User: What chemical problem does this site on a cupin domain-containing protein from Endozoicomonas pose for a nanobody?

Model: Its strands and loops mix greasy and aromatic side chains with polar and charged ones, so a binder must cover the former without stranding the latter. All structures and binding effects here come from prediction, not laboratory measurement.

User: These are the sequences, numbered sequentially along each chain rather than by an antibody scheme.

Target: MDITLLKESHTNDINQVIEYPQNGSPLVSVFRVELAAGESSGWHMHNVPVIAYIQSGSFELQVQHEMSNHFQSGDSMFEPVGVPINVTNKGNEPGVAIVVKVGSTEQTATVYLS

Starting nanobody: QVQLVESGGGSAQPGGSLRLSCAVSGSIYNLLAMGWFRQAPGKQRELVARILASDGGTNYADSVKGRFTISRDNGWNTVYLQSNSLKPEDSAVYYCNVRSLVRPGFGEENYWGQGTQVTVSS

Predicted starting complex, target first:
């Protein structure tokens, strides 16, 4: 058995303090997200903590139309909360992320903006 | 607008059965899951049973495993909860839930019914 700690923080990738949902019952969801080469998620906003693991591909995270961070296969993301984000596959092949949303029964986890 | 209407609730004796139904109407963009939640007085709403649109996989709260069964019709217009071997602790308002995407992308919706009361006498 070989165990490696990939990422650990009290803050997400834009230095917001990570806060677990306080209202309602826990409702945790796991998504497999595939973006074609050059495809973007579109602008959206999370209301709950979201963790992504990049299974394959090269992804750019744009935050508030201003700044960007880059992630590749094997990277983990602690995604921003309460601000607009957009994720683009910058690679030449389909990219895959496993996305975990740490939500509750009382919140819409993700709102599409554009 | 998506509407969910629960039926089939009522009173039962311990060990009895009830079959809950949820009629789902309106346009659902991209169905992710259907399920049943319940809420007893003074408690938070909890998941009872869920069925995934992707592969029909089911998930149950430990407290109802082996006693309750979730199912649906072929068109996903009705979701059912067959509730057998009822216990007083199963007394609650039962809510139908539909989870969908709002449009292509990561936007989500949770739709809830008005609830149906299940009361199991002690």
């Amino acid at each position: 058995m070989d165990i490696t700690l990939l990422k650990e923080s009290h803050t997400n990738d834009i230095n917001q303090v990570i806060e677990y949902p306080q209202n309602g019952s826990p409702l945790v969801s796991v998504f497999r997200v595939e973006l074609a080469a050059g495809e973007s998620s579109g602008w959206h906003m999370h209301n709950v903590p979201v963790i992504a693991y990049i299974q394959s591909g090269s992804f750019e995270l744009q935050v508030q139309h201003e700044m960007s961070n880059h992630f590749q296969s094997g990277d983990s993301m602690f995604e921003p909360v309460g601000v607009p984000i957009n994720v683009t596959n910058k690679g030449n092949e389909p990219g895959v992320a496993i996305v975990v949303k740490v939500g509750s029964t009382e919140q819409t986890a993700t709102v599409y903006l554009s | 607008q998506v509407q969910l209407v629960e039926s089939g609730g009522g009173s039962a004796q311990p060990g009895g059965s009830l079959r809950l139904s949820c009629a789902v109407s309106g346009s659902i963009y991209n169905l992710l899951a259907m399920g049943w939640f319940r809420q007893a007085p003074g408690k938070q709403r909890e998941l009872v049973a869920r069925i995934l649109a992707s592969d029909g996989g089911t998930n149950y709260a430990d407290s109802v495993k082996g006693r309750f069964t979730i199912s649906r019709d072929n068109g996903w217009n009705t979701v059912y909860l067959q509730s057998n071997s009822l216990k007083p602790e199963d007394s609650a308002v039962y809510y139908c839930n539909v989870r969908s995407l709002v449009r292509p992308g990561f936007g989500e919706e949770n739709y809830w019914g008005q609830g149906t009361q299940v009361t199991v006498s002690s």

Each step mutates the parent sequence, the best nanobody so far. Is G105H, in CDR3, a stronger binder, a weaker one or unchanged?

Model: Essentially unchanged in the prediction, so the parent stays. Glycine only grazes target S41, whereas histidine packs against target Y112 and hydrogen-bonds to it. These added contacts bring no clear benefit.

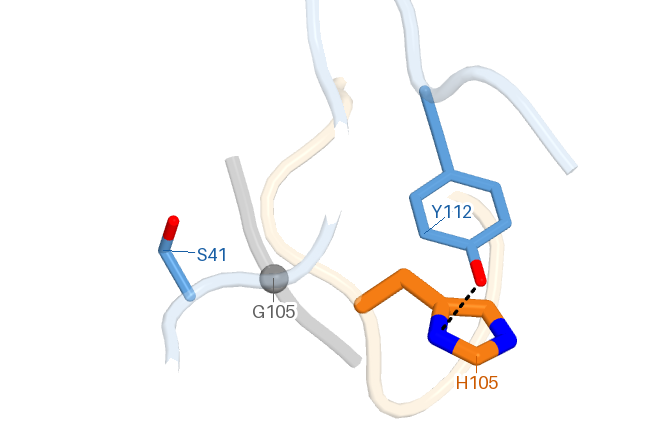
G105H near target S41 and Y112, with the old side chain gray, the new one orange and target residues blue. These views use one predicted model apiece and draw its polar contacts as dashes; the discussion ignores those that don't recur across predictions.

User: True or false: L32Q in CDR1 with G107Y in CDR3 binds less tightly than the parent.

Model: True, far less tightly by prediction. L32 lightly touches target F31, and G107 skims target T110, V111 and Y112. The variant has no reliable placement, so either the polar glutamine or the bulky tyrosine could be responsible.

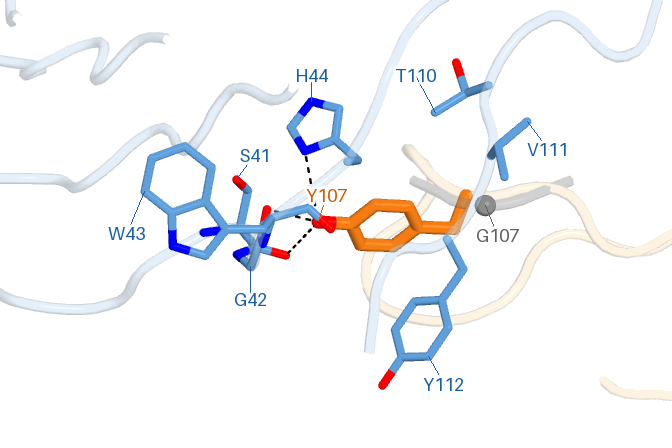
G107Y with target residues including T110, V111 and Y112.

User: What do P104G and G105S, both in CDR3, do to the complex?

Model: They strengthen it in the model, and both enter the parent sequence. Position 104 gives up a faint touch on target Y112, while S105 now packs against that ring. Framework Q44 also meets target G24. Removing proline may let the loop settle differently, but neither mutation can be credited alone.

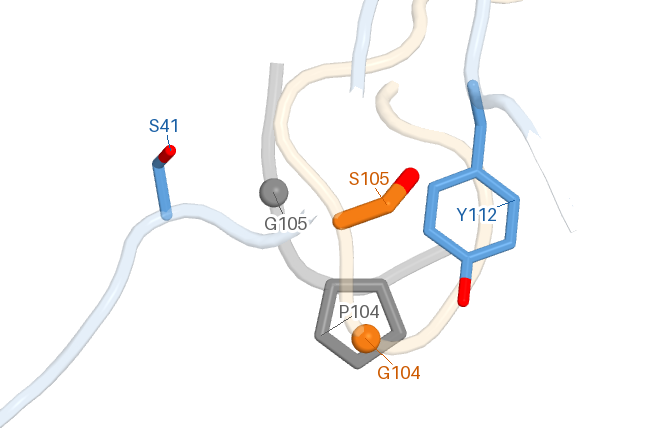
P104G and G105S beside target S41 and Y112.

User: Does L32V with R50K, in CDR2, gain or lose affinity?

Model: It loses a great deal of predicted affinity. In this parent L32 rests against target F31, and R50 has no consistent partner. Shorter valine may not reach the ring, but the variant's position is too uncertain to tell.

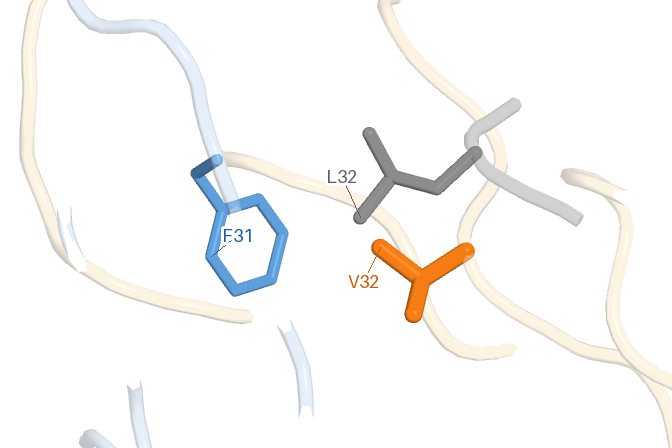
L32V next to target F31.

User: Assume R99N and S105V are introduced in CDR3. Is binding predicted to drop?

Model: Yes, steeply, and no dependable binding mode emerges. R99 hydrogen-bonds to target S29, which asparagine may be too short to reach. Branched valine might also sit poorly where serine meets target Y112.

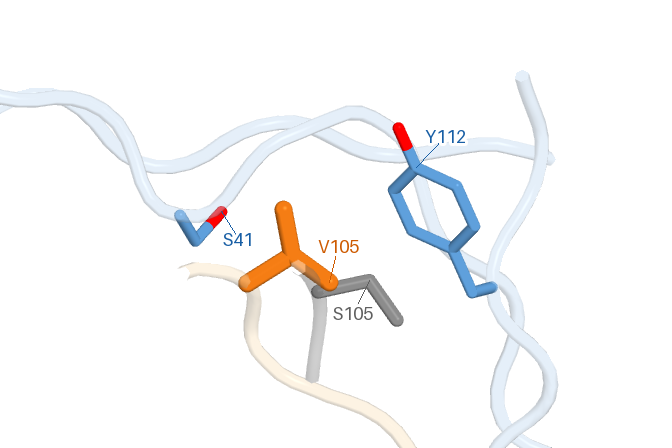
S105V with target S41 and Y112.

User: Predict the consequence of L32I with F106L, in CDR3, for target engagement.

Model: Probably much weaker engagement. L32 lies against target F31, and F106 against target V33, L35, S41 and H44. Both replacements stay hydrophobic, yet the model cannot place the variant, suggesting that shape matters at one or both positions.

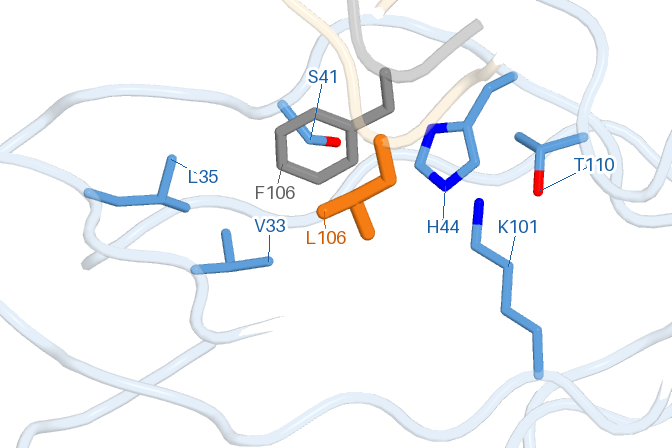
F106L among target V33, L35, S41 and H44.

User: How does L52A, in CDR2, sort: stronger, weaker or unchanged?

Model: Much stronger in the prediction, and it is carried forward. Neither leucine nor alanine holds a steady target contact, but the interface rearranges. Binder L47 gains target T105, R50 gains target L27, and F106 trades target S41 for F31. Binder Q44 leaves target G24, and R45 loses its backbone hydrogen bond to target S25. Trimming the leucine may permit a better seating indirectly.

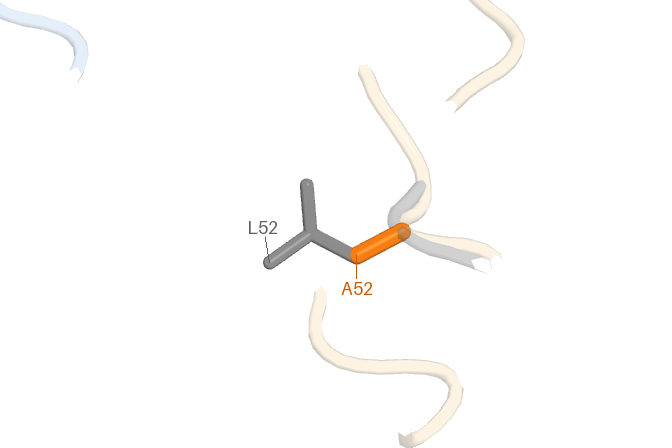
L52A, with the old binder laid onto the new pose and no target residue close enough to draw.

User: True or false: E108Y, in CDR3, loosens binding.

Model: True, predicted binding is far looser, with no trustworthy docking. E108 forms a salt bridge with target K101 and a backbone-to-backbone hydrogen bond with target T110. Tyrosine is bulkier and lacks the negative charge, which plausibly undoes this anchor.

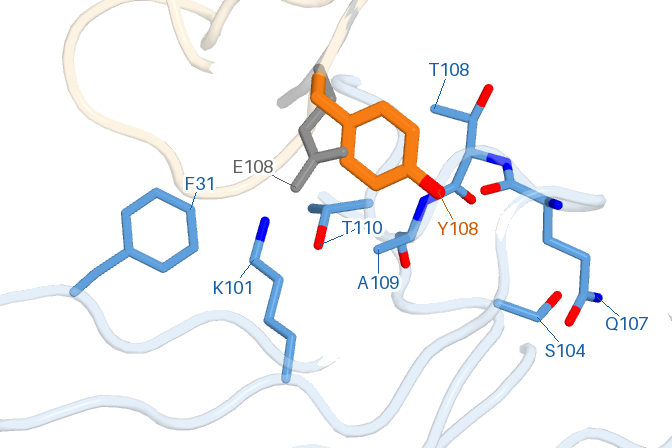
E108Y laid onto the earlier design's pose, near target K101 and T110.

User: What does S105N with E108S do to the complex?

Model: It greatly weakens the modelled complex, leaving its geometry unresolved. Serine, like tyrosine, cannot pair a charge with target K101, which fits a need for the acid. However, asparagine could also disturb the packing of S105 on target Y112.

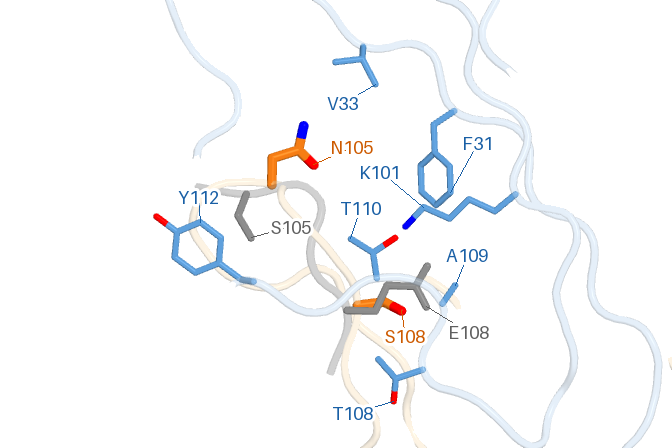
S105N and E108S laid onto the earlier design's pose, near target K101, T110 and Y112.

User: Is affinity gained or lost with R99W and S105G?

Model: Lost, heavily, by prediction. Tryptophan leans on target L27, as R99 now does, while glycine only brushes target S41 and Y112. Binder F106 shifts toward target S41 and H44, losing target F31, V99 and its backbone hydrogen bond to target K101. That displacement may be the cost, though either mutation could cause it.

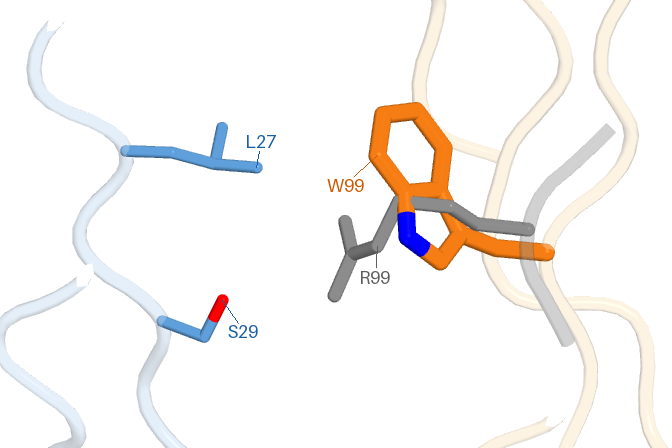
R99W beside target L27 and S29.

User: Suppose R50N and F106N are made. Is binding expected to fall?

Model: Yes, sharply, and the variant finds no convincing fit. R50 covers target L27, while F106 nestles among target F31, V33, H46, V99 and K101. Small, polar asparagines are likely poor substitutes on these largely nonpolar surfaces.

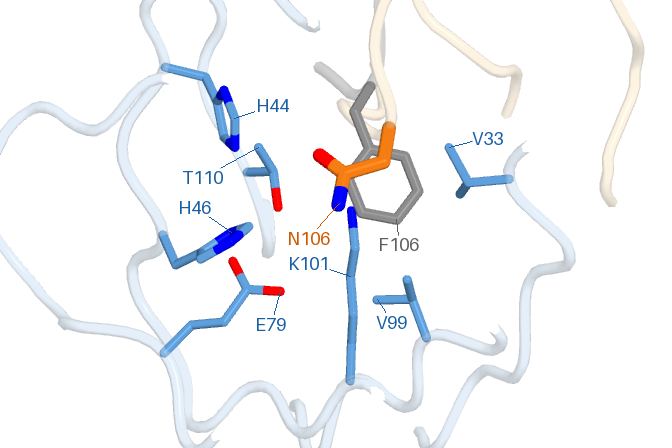
F106N among target V33, H46, V99 and K101.

User: What is the forecast for engagement with G107H?

Model: Probably far weaker. Glycine skims target T110 and Y112, whereas histidine packs against target V111 and Y112 and hydrogen-bonds to the latter's backbone. Binder L101 gains target F31, and E108 bonds to the backbone of target A109. But F106 loses target H46 and its hydrogen bond to target K101, so a side chain here may unseat its neighbor.

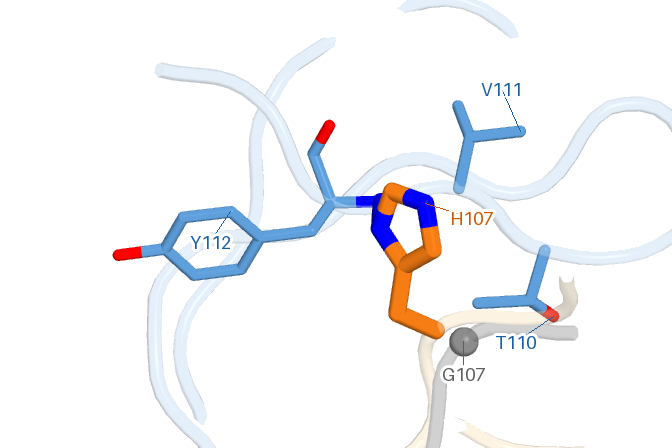
G107H beside target T110, V111 and Y112.

User: Which bin takes N110D, in CDR3: stronger, weaker or no change?

Model: Weaker, by a large predicted margin. N110 hydrogen-bonds to target T108, which aspartate hardly reaches. Aspartate is similar in size but charged and unable to donate a side-chain hydrogen bond, and either difference could explain the loss.

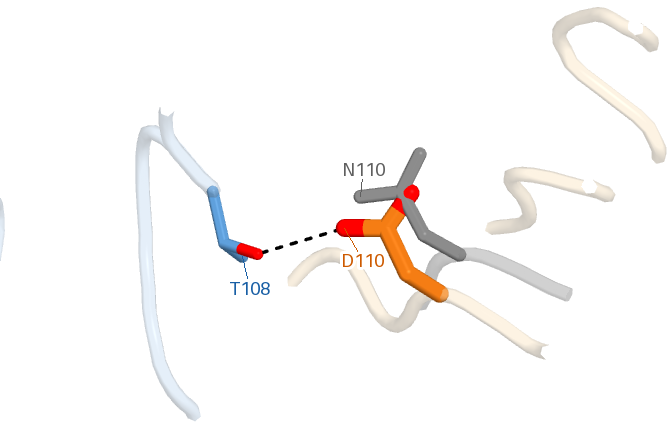
N110D next to target T108.

User: True or false: F106S binds less tightly than the parent.

Model: True, the model shows a clear decline. Serine keeps the backbone hydrogen bond to target K101 but loses the ring's packing on target F31, V33, H46, V99 and K101. Binder L101 picks up target F31, apparently without making up the difference.

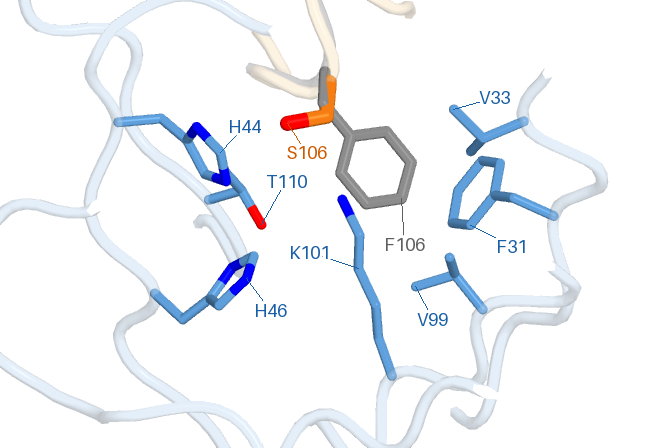
F106S among target F31, V33, H46, V99 and K101.

User: What does T58K, in CDR2, do to the complex's strength?

Model: Nothing notable is predicted, so the parent stays. Neither threonine nor lysine keeps contact with the target, which probably explains the tolerance.

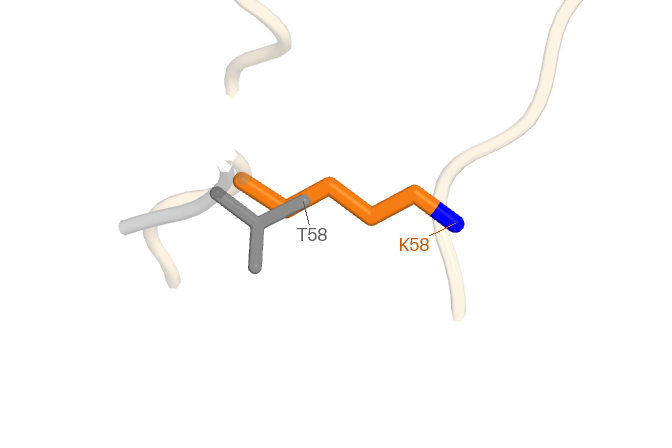
T58K, with no target residue close enough to draw.

User: Does A33G, in CDR1, gain or lose affinity?

Model: It gains predicted affinity and joins the parent sequence. Neither residue consistently touches the target, though framework L47 moves from target T105 to S25. The contacts do not explain the improvement.

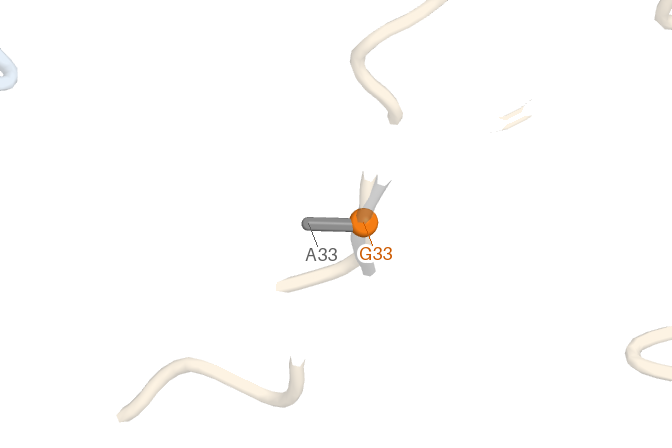
A33G, with no target residue near enough to show.

User: Which design is best overall, and what does this target want?

Model: The best carries A33G, L52A, P104G and G105S. It is predicted to bind far better than the start, with a confidently modelled interface.

Final nanobody: QVQLVESGGGSAQPGGSLRLSCAVSGSIYNLLGMGWFRQAPGKQRELVARIAASDGGTNYADSVKGRFTISRDNGWNTVYLQSNSLKPEDSAVYYCNVRSLVRGSFGEENYWGQGTQVTVSS

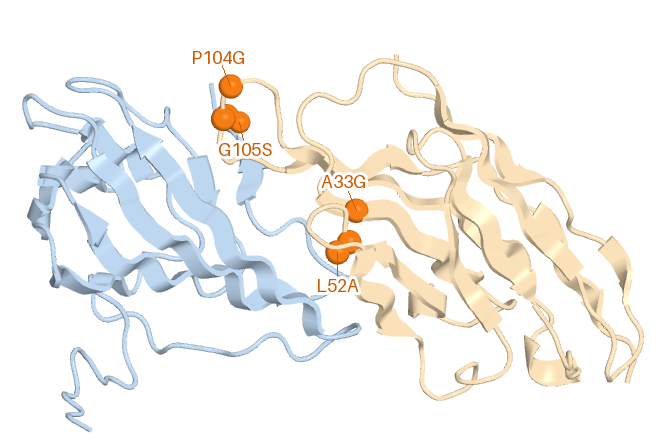
The final complex, with the target pale blue, the binder pale orange and side chains that differ from the start as orange spheres.

The predictions favor a CDR3 with aromatic F106 against target F31, V33, H46 and V99, acidic E108 paired with target K101, and neutral N110 bonding to target T108. Between the first two they favor glycine at 107, and beside target Y112 a small serine at 105, introduced together with G104.

Around this core, binder L32 and L101 cover target F31, R50 and R99 cover target L27, V102 meets target Y112, and framework F37 and L47 meet target T105 and S25. These roles are less certain, since none of those positions is mutated alone. Small residues are favored at binder positions 33 and 52, apparently for indirect reasons.

The predictions argue against shrinking F106, removing the acid at 108, adding bulk at 107 or placing an acid at 110, and against new contacts that come at the expense of F106's fit.